# Editing a nanobody against a Sel1 repeat protein

The target is a Sel1 repeat family protein from Pseudomonadota.

Target sequence: MSLVSDTESENNEIKKAIDIVSQAFSDKDYGTALTLLKPLADLGIGEALGMLGLAYKTGSGVEPDGIKAVELLQKAVELGDVLAARNLALLYQFGMSNVEQNSEASKKYHQIAQKMGAKYGEFD

Starting nanobody, numbered sequentially along the chain: DVQLQESGGGLVQAGGSLRLSCAASGSLSDEFVVGWWRQAPGKEREFVARIFFTGSKFLADSVKGRFTISIDSAENTLALQMNRLKPEDTAVYYCFAKNTRSYWGQGTQVTVSS

Predicted starting complex, target first:
């Protein structure tokens, strides 16, 4: 029995939850997805913040909110989430009711996503 | 802030059973992980069992097969069913919950006589 494995167990459970959330979004089971996202987002998990930001961008299980989407996606980008950078680029390309279209910001986040997406190792 | 209150402790003969409960002021389903730790006199607090928000359960090797951990979502309580108790299970048992912060109950005494 080892208390040291708390971090490993916690990381494994986080990865497991992310996989479940991803599948739930793919299945359009927004209830399951958002329920599991809440603890993850509260912990500041970048991929979870990115998925939650996307949910607010698209209105998936929540009312669309561009300001909230930008806030969450920006935090996710700071934590290395490539998809969040791509979603910010799209959000600024078209704008939302409460977020003004901004071609310069769109280009910036597109370039950030390309840099973050450059592959030097396996993984998805 | 989440407040936790344990109940169900007491004196029991070796081989007996006890069920501990932990009531929480906030929804346990919002916690990243909830569980039980214990501290015997003169010893460090040690892990007993936990449930992650994913439903995954982990128990210490010393209690596997004897203890069961569960959440009652309707009652918003965390439970520890302790069977085939041994004198070495004698300790103060603490309810634990974690998200961004860790929260501990006040503890409940379990005493197992030979």
């Amino acid at each position: 029995m080892s208390l040291v494995s708390d971090t490993e167990s916690e990381n494994n459970e986080i990865k497991k939850a992310i996989d479940i959330v991803s599948q739930a979004f793919s299945d359009k089971d927004y209830g399951t997805a958002l329920t599991l996202l809440k603890p993850l987002a509260d912990l500041g998990i970048g991929e979870a913040l990115g998925m939650l930001g996307l949910a607010y961008k698209t209105g998936s299980g929540v009312e669309p909110d561009g300001i909230k989407a930008v806030e969450l996606l920006q935090k996710a980008v700071e934590l290395g989430d490539v998809l969040a950078a791509r979603n910010l680029a799209l959000l600024y390309q078209f704008g939302m009711s409460n977020v003004e279209q901004n071609s310069e910001a769109s280009k910036k986040y597109h370039q950030i996503a390309q840099k973050m997406g450059a592959k030097y190792g396996e993984f998805d | 802030d989440v407040q936790l209150q344990e109940s169900g402790g007491g004196l029991v003969q070796a081989g007996g059973s006890l069920r501990l409960s932990c009531a929480a002021s906030g929804s346990l389903s919002d916690e990243f992980v909830v569980g039980w730790w214990r501290q015997a006199p003169g010893k460090e607090r040690e892990f007993v069992a936990r449930i992650f928000f994913t439903g995954s359960k982990f128990l210490a090797d010393s209690v596997k097969g004897r203890f069961t951990i569960s959440i009652d979502s309707a009652e918003n309580t965390l439970a520890l069913q302790m069977n085939r108790l041994k004198p070495e299970d004698t300790a103060v048992y603490y309810c634990f919950a974690k998200n961004t912060r860790s929260y501990w109950g006040q503890g409940t005494q379990v005493t197992v006589s030979s």

All structures and binding outcomes here are predictions from modelled complexes, not measurements.

Candidate 1. The edits are D30->A + F52->L. The binder's D30, in CDR1, grazes target K38 and P39, while its F52, in CDR2, rests against target S9, E10 and E13. The pair is predicted to diminish binding sharply, and the starting design stays. The model cannot place the variant reliably. Leucine may cover this stretch of helix less well than a flat ring, but the effects of the two edits cannot be separated.

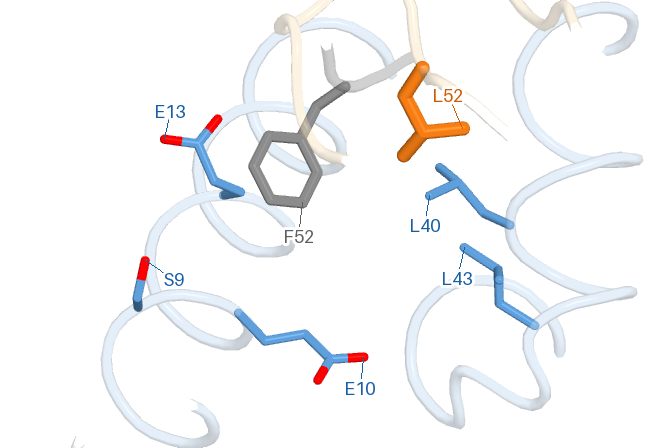
F52->L near target S9, E10 and E13, with the old side chain gray, the new one orange and target residues blue. In every panel, a dashed line is a polar contact in that particular model; the description keeps to bonds found in a majority of the models.

Candidate 2. N99->V replaces a CDR3 asparagine that hydrogen-bonds to target D42. The modelled interface deteriorates, and the edit is dropped. Valine lies against target D42 and L43, and the binder's W37, F96 and W104 gain contact with target V4. These additions apparently do not make up for losing a polar side chain, since valine's cannot form hydrogen bonds.

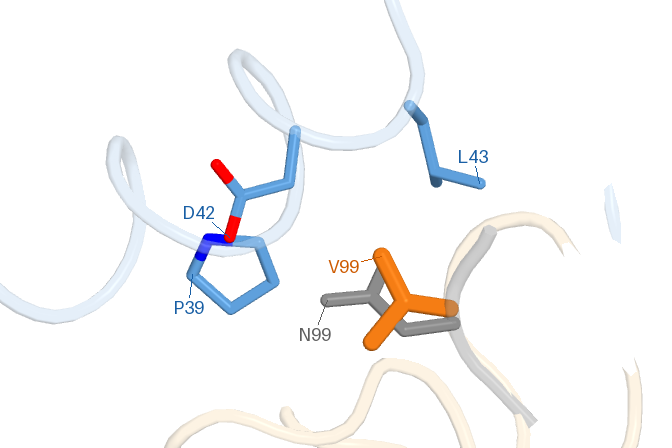
N99->V beside target P39, D42 and L43.

Candidate 3. In CDR2, T54->N changes a threonine that hydrogen-bonds to target E13 and touches A17. By the model, this candidate is far less likely to bind, so it is set aside. No dependable complex emerges. Asparagine can also donate hydrogen bonds, but its longer side chain may not fit where threonine's hydroxyl does.

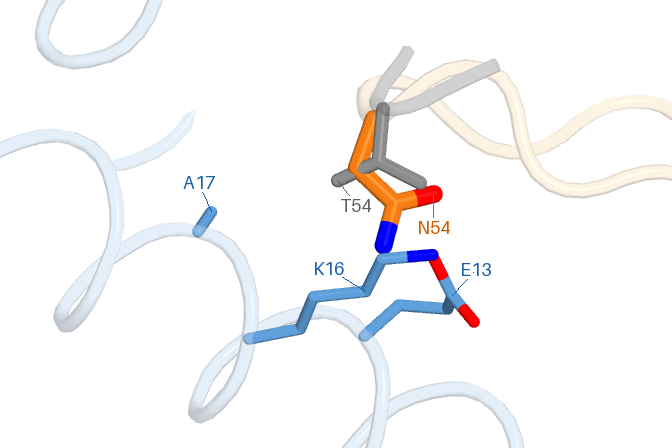
T54->N overlaid on the earlier design's pose, near target E13, K16 and A17.

Candidate 4. This one combines S29->D + T54->I. The binder's S29, in CDR1, has no lasting target contact, whereas its T54 holds the hydrogen bond to target E13. Predicted binding is much weaker, and neither edit is kept. The docking is uncertain. Isoleucine retains threonine's branched shape but lacks its hydroxyl, a plausible cause, although the new charge at position 29 could contribute.

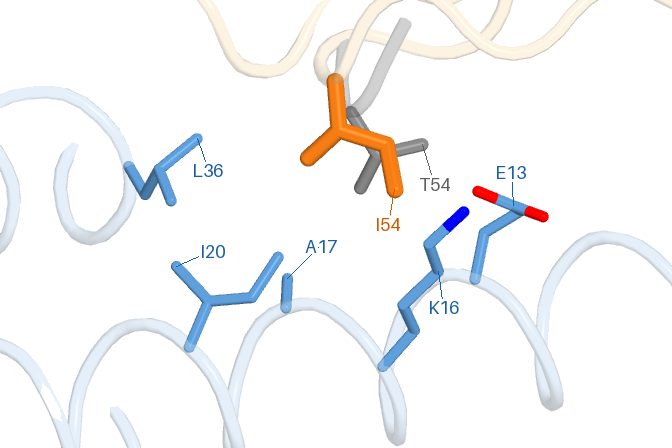
T54->I overlaid on the earlier design's pose, near target E13, A17 and I20.

Candidate 5. K98->R exchanges the CDR3 lysine that forms a salt bridge with target E10. The edit is predicted to boost binding, and this becomes the best design so far. Arginine keeps the bridge, and its broad guanidinium group may engage the carboxylate more favorably. Elsewhere, the binder's D30 settles against target K38, and its N99 and T100 against L43. The gain comes despite the loss of hydrogen bonds from binder R50 to target S9 and from binder N99 to target D42.

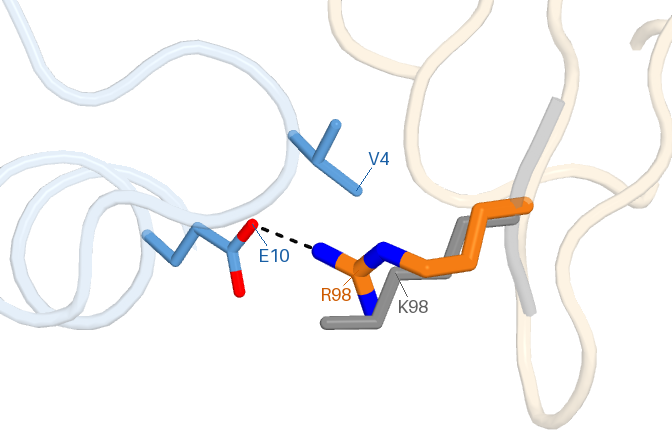
K98->R with target V4 and E10.

Candidate 6. Both edits in T54->D + F58->H fall in CDR2. The binder's T54 bonds to target E13 and touches K16 and A17, while its F58 only brushes E13. The modelled interface deteriorates badly, and the pair is discarded. The model finds no convincing arrangement. Aspartate would put a negative charge beside target E13 in place of a hydrogen-bond donor, though the histidine's share in the result is unknown.

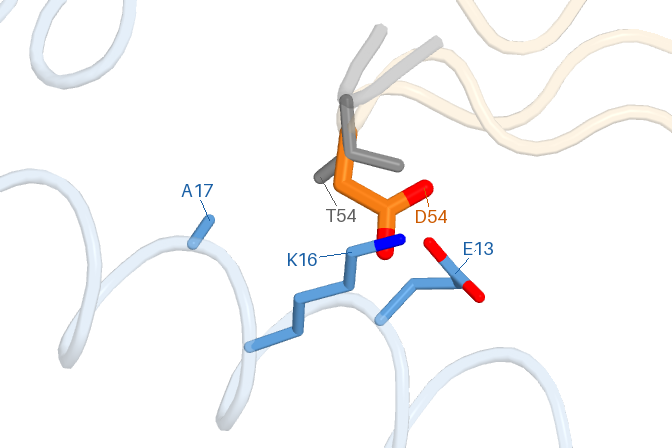
T54->D overlaid on the earlier design's pose, near target E13, K16 and A17.

Candidate 7. T54->N is now made in the design carrying R98, where the threonine still bonds to target E13 and touches K16 and A17. The variant is predicted to bind far more weakly and is not retained. Again it has no reliable placement, which suggests that arginine at 98 cannot offset a poor fit at 54.

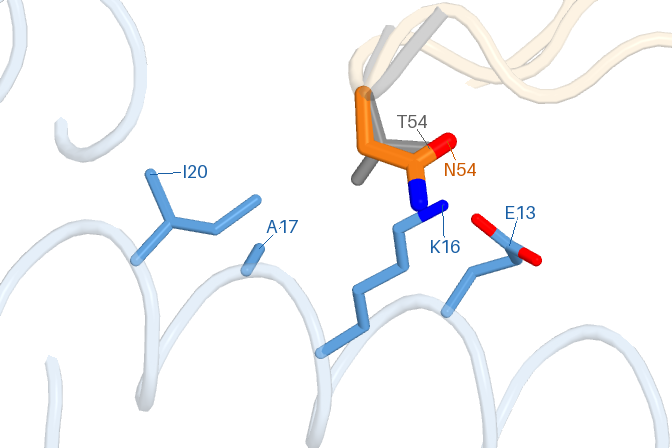
T54->N overlaid on the earlier design's pose, near target E13, K16, A17 and I20.

Candidate 8. R98->S substitutes a small polar residue for the arginine paired with target E10. Binding becomes much less likely, by the model, so arginine stays. The complex cannot be modelled with confidence. Serine is short and uncharged, and the loss of the salt bridge is the likely reason.

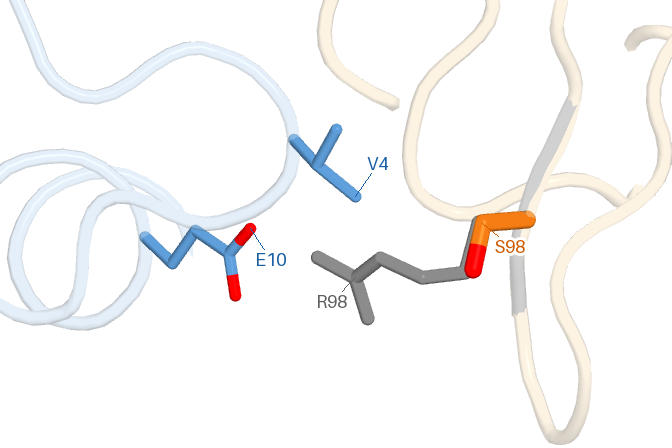
R98->S overlaid on the earlier design's pose, with target V4 and E10.

Candidate 9. The edits are F32->L + F53->L. The binder's F32, in CDR1, touches target E10, I14 and L43, and its F53, in CDR2, sits against target A17, L36, P39 and L40. The modelled interface improves, and both edits join the best design so far. Binder L53 keeps the same partners, while L32 keeps E10 and L43 but loses I14. The binder also gains a salt bridge from D30 to target K38, a contact from T54 to I20, and a hydrogen bond from N99 to the backbone of P39. Smaller hydrophobic side chains may let the loops sit closer, but neither edit can be credited alone.

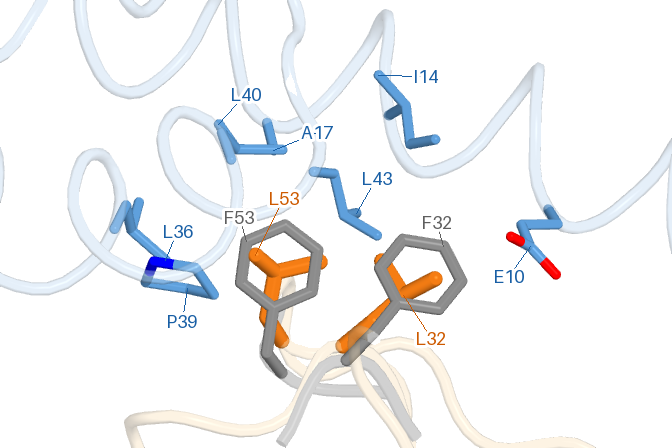
F32->L + F53->L among target E10, I14, A17, L36, P39, L40 and L43.

Candidate 10. E31->F alters a CDR1 glutamate that makes no persistent contact with the target. The candidate is predicted to bind more tightly and becomes the best design so far. The ring only grazes target P39. Binder L32 regains target I14, while binder D30 lies less closely against K38 but keeps its salt bridge. So little direct contact hardly explains the gain, which may instead reflect a change in loop shape.

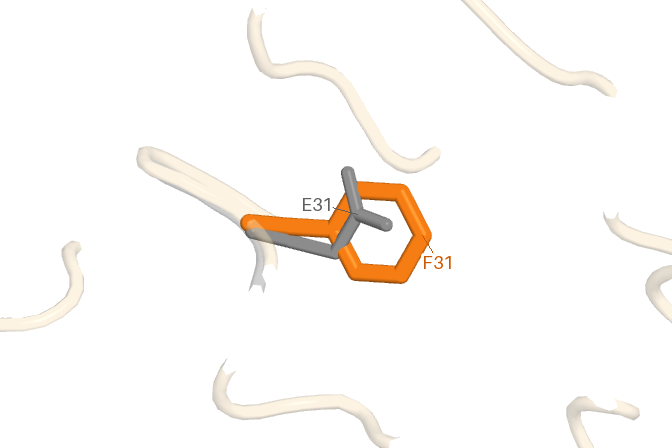
E31->F, with no target residue close enough to be drawn.

Candidate 11. R50->Y replaces the CDR2 arginine that forms a salt bridge with target D6. A steep fall in binding is predicted, and the edit is rejected. The model offers no trustworthy pose. Tyrosine can donate a hydrogen bond but carries no positive charge, which this acidic part of the target probably needs.

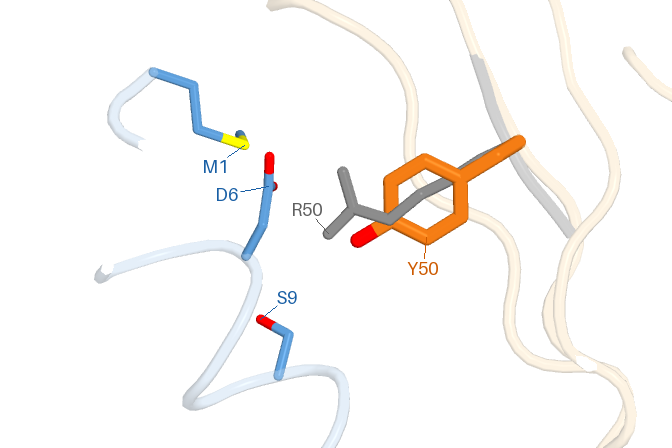
R50->Y overlaid on the earlier design's pose, near target M1, D6 and S9.

Candidate 12. D30->S changes the binder aspartate paired with target K38. Predicted binding is essentially unchanged, and the best design so far keeps its aspartate. Serine forms no bridge and only skims target P39. This charge pair therefore seems to contribute little, perhaps because water competes for both partners.

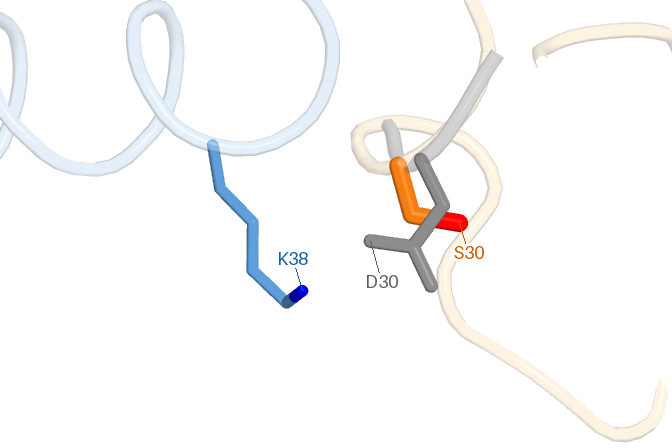
D30->S beside target K38.

Candidate 13. R98->Y puts an aromatic residue in place of the arginine that pairs with target E10. The modelled interface deteriorates markedly, and the edit is not kept. Tyrosine makes no stable target contact. The binder also loses D30's bridge to target K38, L32's contact with I14 and T100's with L43, while its F96 picks up target L3. Removing the charge pair seems to loosen CDR1 as well as CDR3.

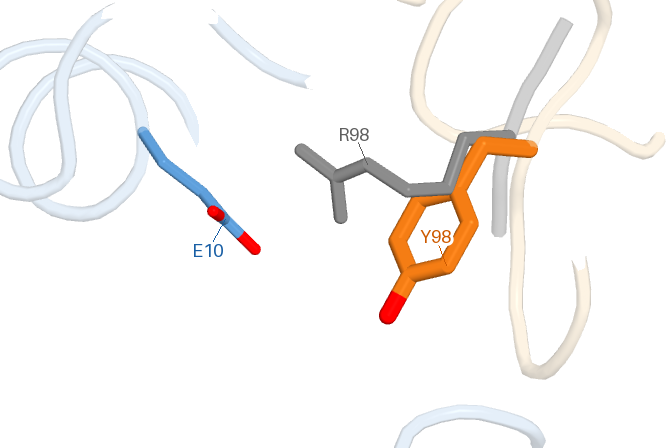
R98->Y with target E10.

Candidate 14. T54->V edits the threonine that bonds to target E13 and now touches K16, A17 and I20. By the model, the variant is much less likely to bind, so threonine remains. Its position on the target is unresolved. Valine has almost the same shape, with a methyl in place of the hydroxyl, making this the clearest sign that the hydrogen bond matters.

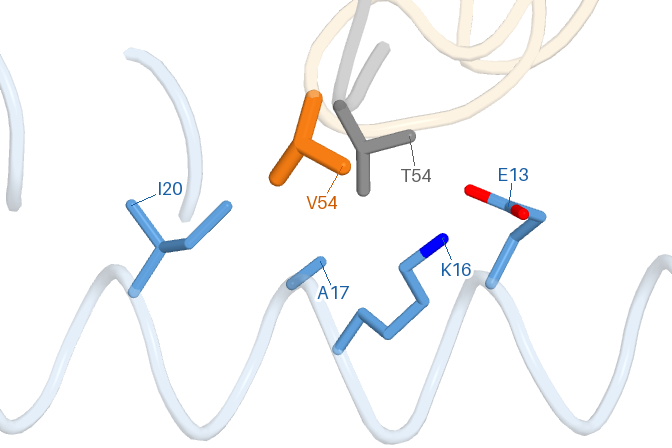
T54->V overlaid on the earlier design's pose, near target E13, K16, A17 and I20.

Candidate 15. L53->Q changes the binder leucine nestled among target A17, L36, P39 and L40. It is predicted to diminish binding and is dropped. Glutamine touches target L36 and hydrogen-bonds to its backbone, but loses the rest of the patch. The new bond apparently cannot repay the lost hydrophobic contact.

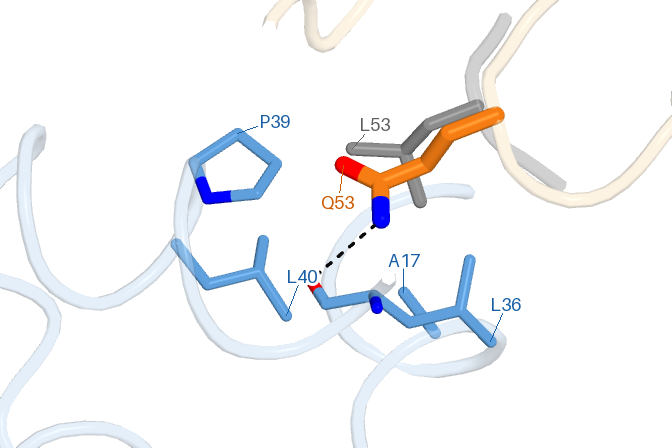
L53->Q among target A17, L36, P39 and L40.

Candidate 16. F31->L replaces the CDR1 ring that lightly touches target P39. The model predicts much weaker binding, so phenylalanine stays. Leucine touches P39 just as lightly, but the binder's N99 loses both its contact with that proline and its hydrogen bond to the backbone. The ring may help position the neighboring CDR3 loop, a role that hydrophobicity alone does not seem to fill.

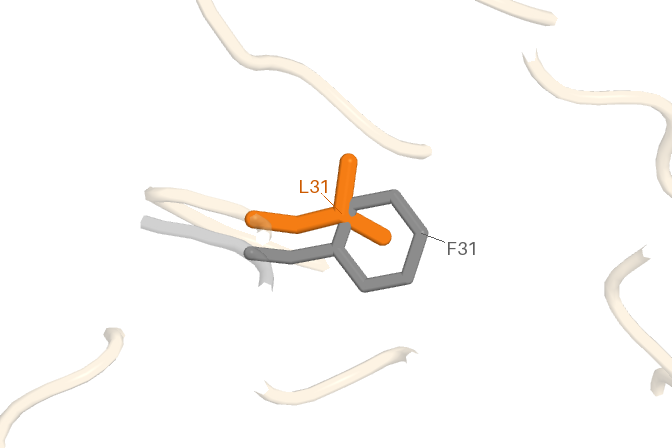
F31->L, with no target residue near enough to be shown.

Candidate 17. R98->I places a branched hydrophobic residue at the salt bridge to target E10. Predicted binding drops greatly, and the edit is discarded. No reliable complex is found. Like serine and tyrosine, isoleucine lacks the positive charge that lysine and arginine share, which is probably the deciding feature.

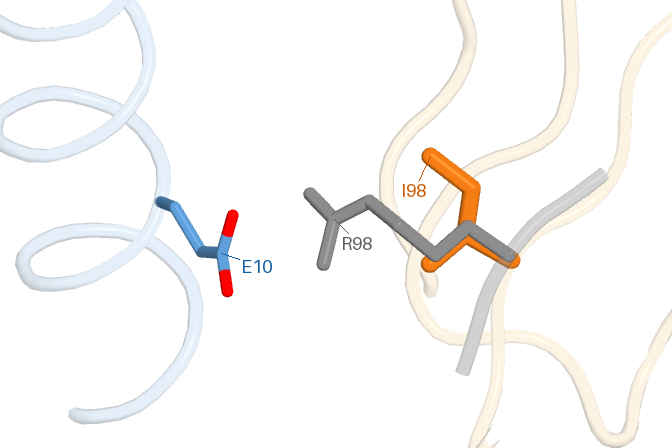
R98->I overlaid on the earlier design's pose, with target E10.

Candidate 18. L53->R swaps out the leucine that covers target A17, L36, P39 and L40. This candidate is far less likely to bind, by the model, and leucine is retained. The pose is uncertain. Burying a charge in a nonpolar patch is costly, which could explain why arginine fares even worse than neutral glutamine.

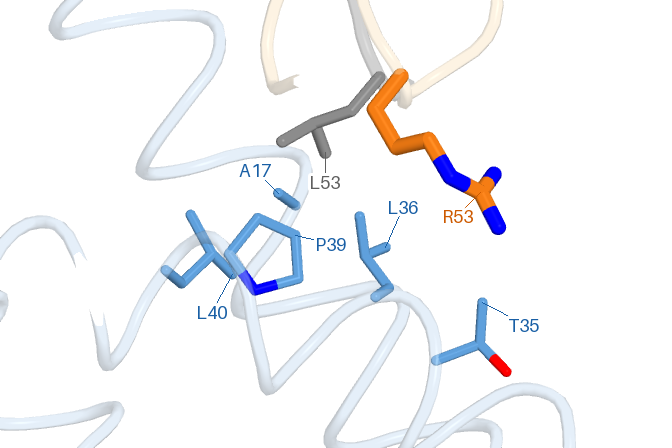
L53->R near target A17, T35, L36, P39 and L40.

Candidate 19. D30->Y replaces the binder's salt-bridge partner for target K38. The variant is predicted to bind more weakly and is not carried forward. Tyrosine lies against target K38 and D42 and hydrogen-bonds to D42, so its contacts do not explain the decline. Since serine gives up the same bridge without harm, the ring's bulk is the likelier cause.

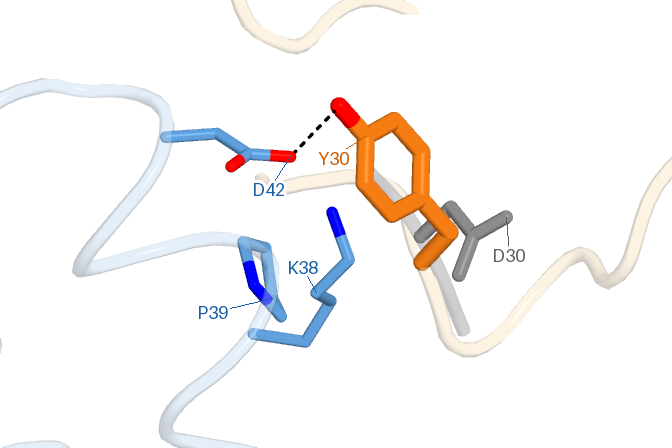
D30->Y beside target K38, P39 and D42.

The best design overall is candidate 10, which carries E31->F + F32->L + F53->L + K98->R. It is predicted to bind much more tightly than the starting nanobody, and its interface is modelled with confidence.

Final sequence: DVQLQESGGGLVQAGGSLRLSCAASGSLSDFLVVGWWRQAPGKEREFVARIFLTGSKFLADSVKGRFTISIDSAENTLALQMNRLKPEDTAVYYCFARNTRSYWGQGTQVTVSS

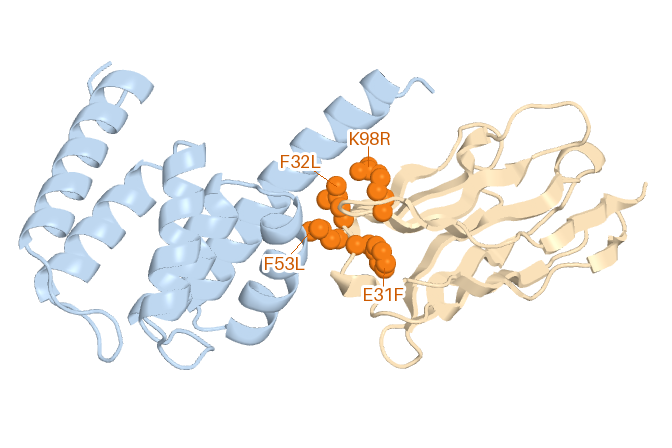
The final complex, with the target pale blue, the binder pale orange and the side chains that differ from the start as orange spheres.

The predictions favor a binder that meets the target's acidic helix with positive charges and hydroxyls. That means arginine at binder position 50 for target D6, arginine ahead of lysine at 98 for E10, and threonine at 54 for E13, with binder S56 also bonding to E13 and F52 lying along E10 and E13.

On the adjoining nonpolar surface, they favor hydrophobic side chains: leucine at binder position 53 against target A17, L36, P39 and L40, and leucine at 32 against I14 and L43, a pair tested only together. Phenylalanine is preferred at 31 despite its slight contact, and asparagine at 99, where it bonds to the backbone of target P39. Binder position 30 accepts aspartate or serine.

The changes to avoid, by the model, are removing the charge at binder positions 50 or 98, removing the hydroxyl at 54 or replacing it with an amide, putting polar or charged residues at 53, and using tyrosine at 30, leucine at 31 or valine at 99.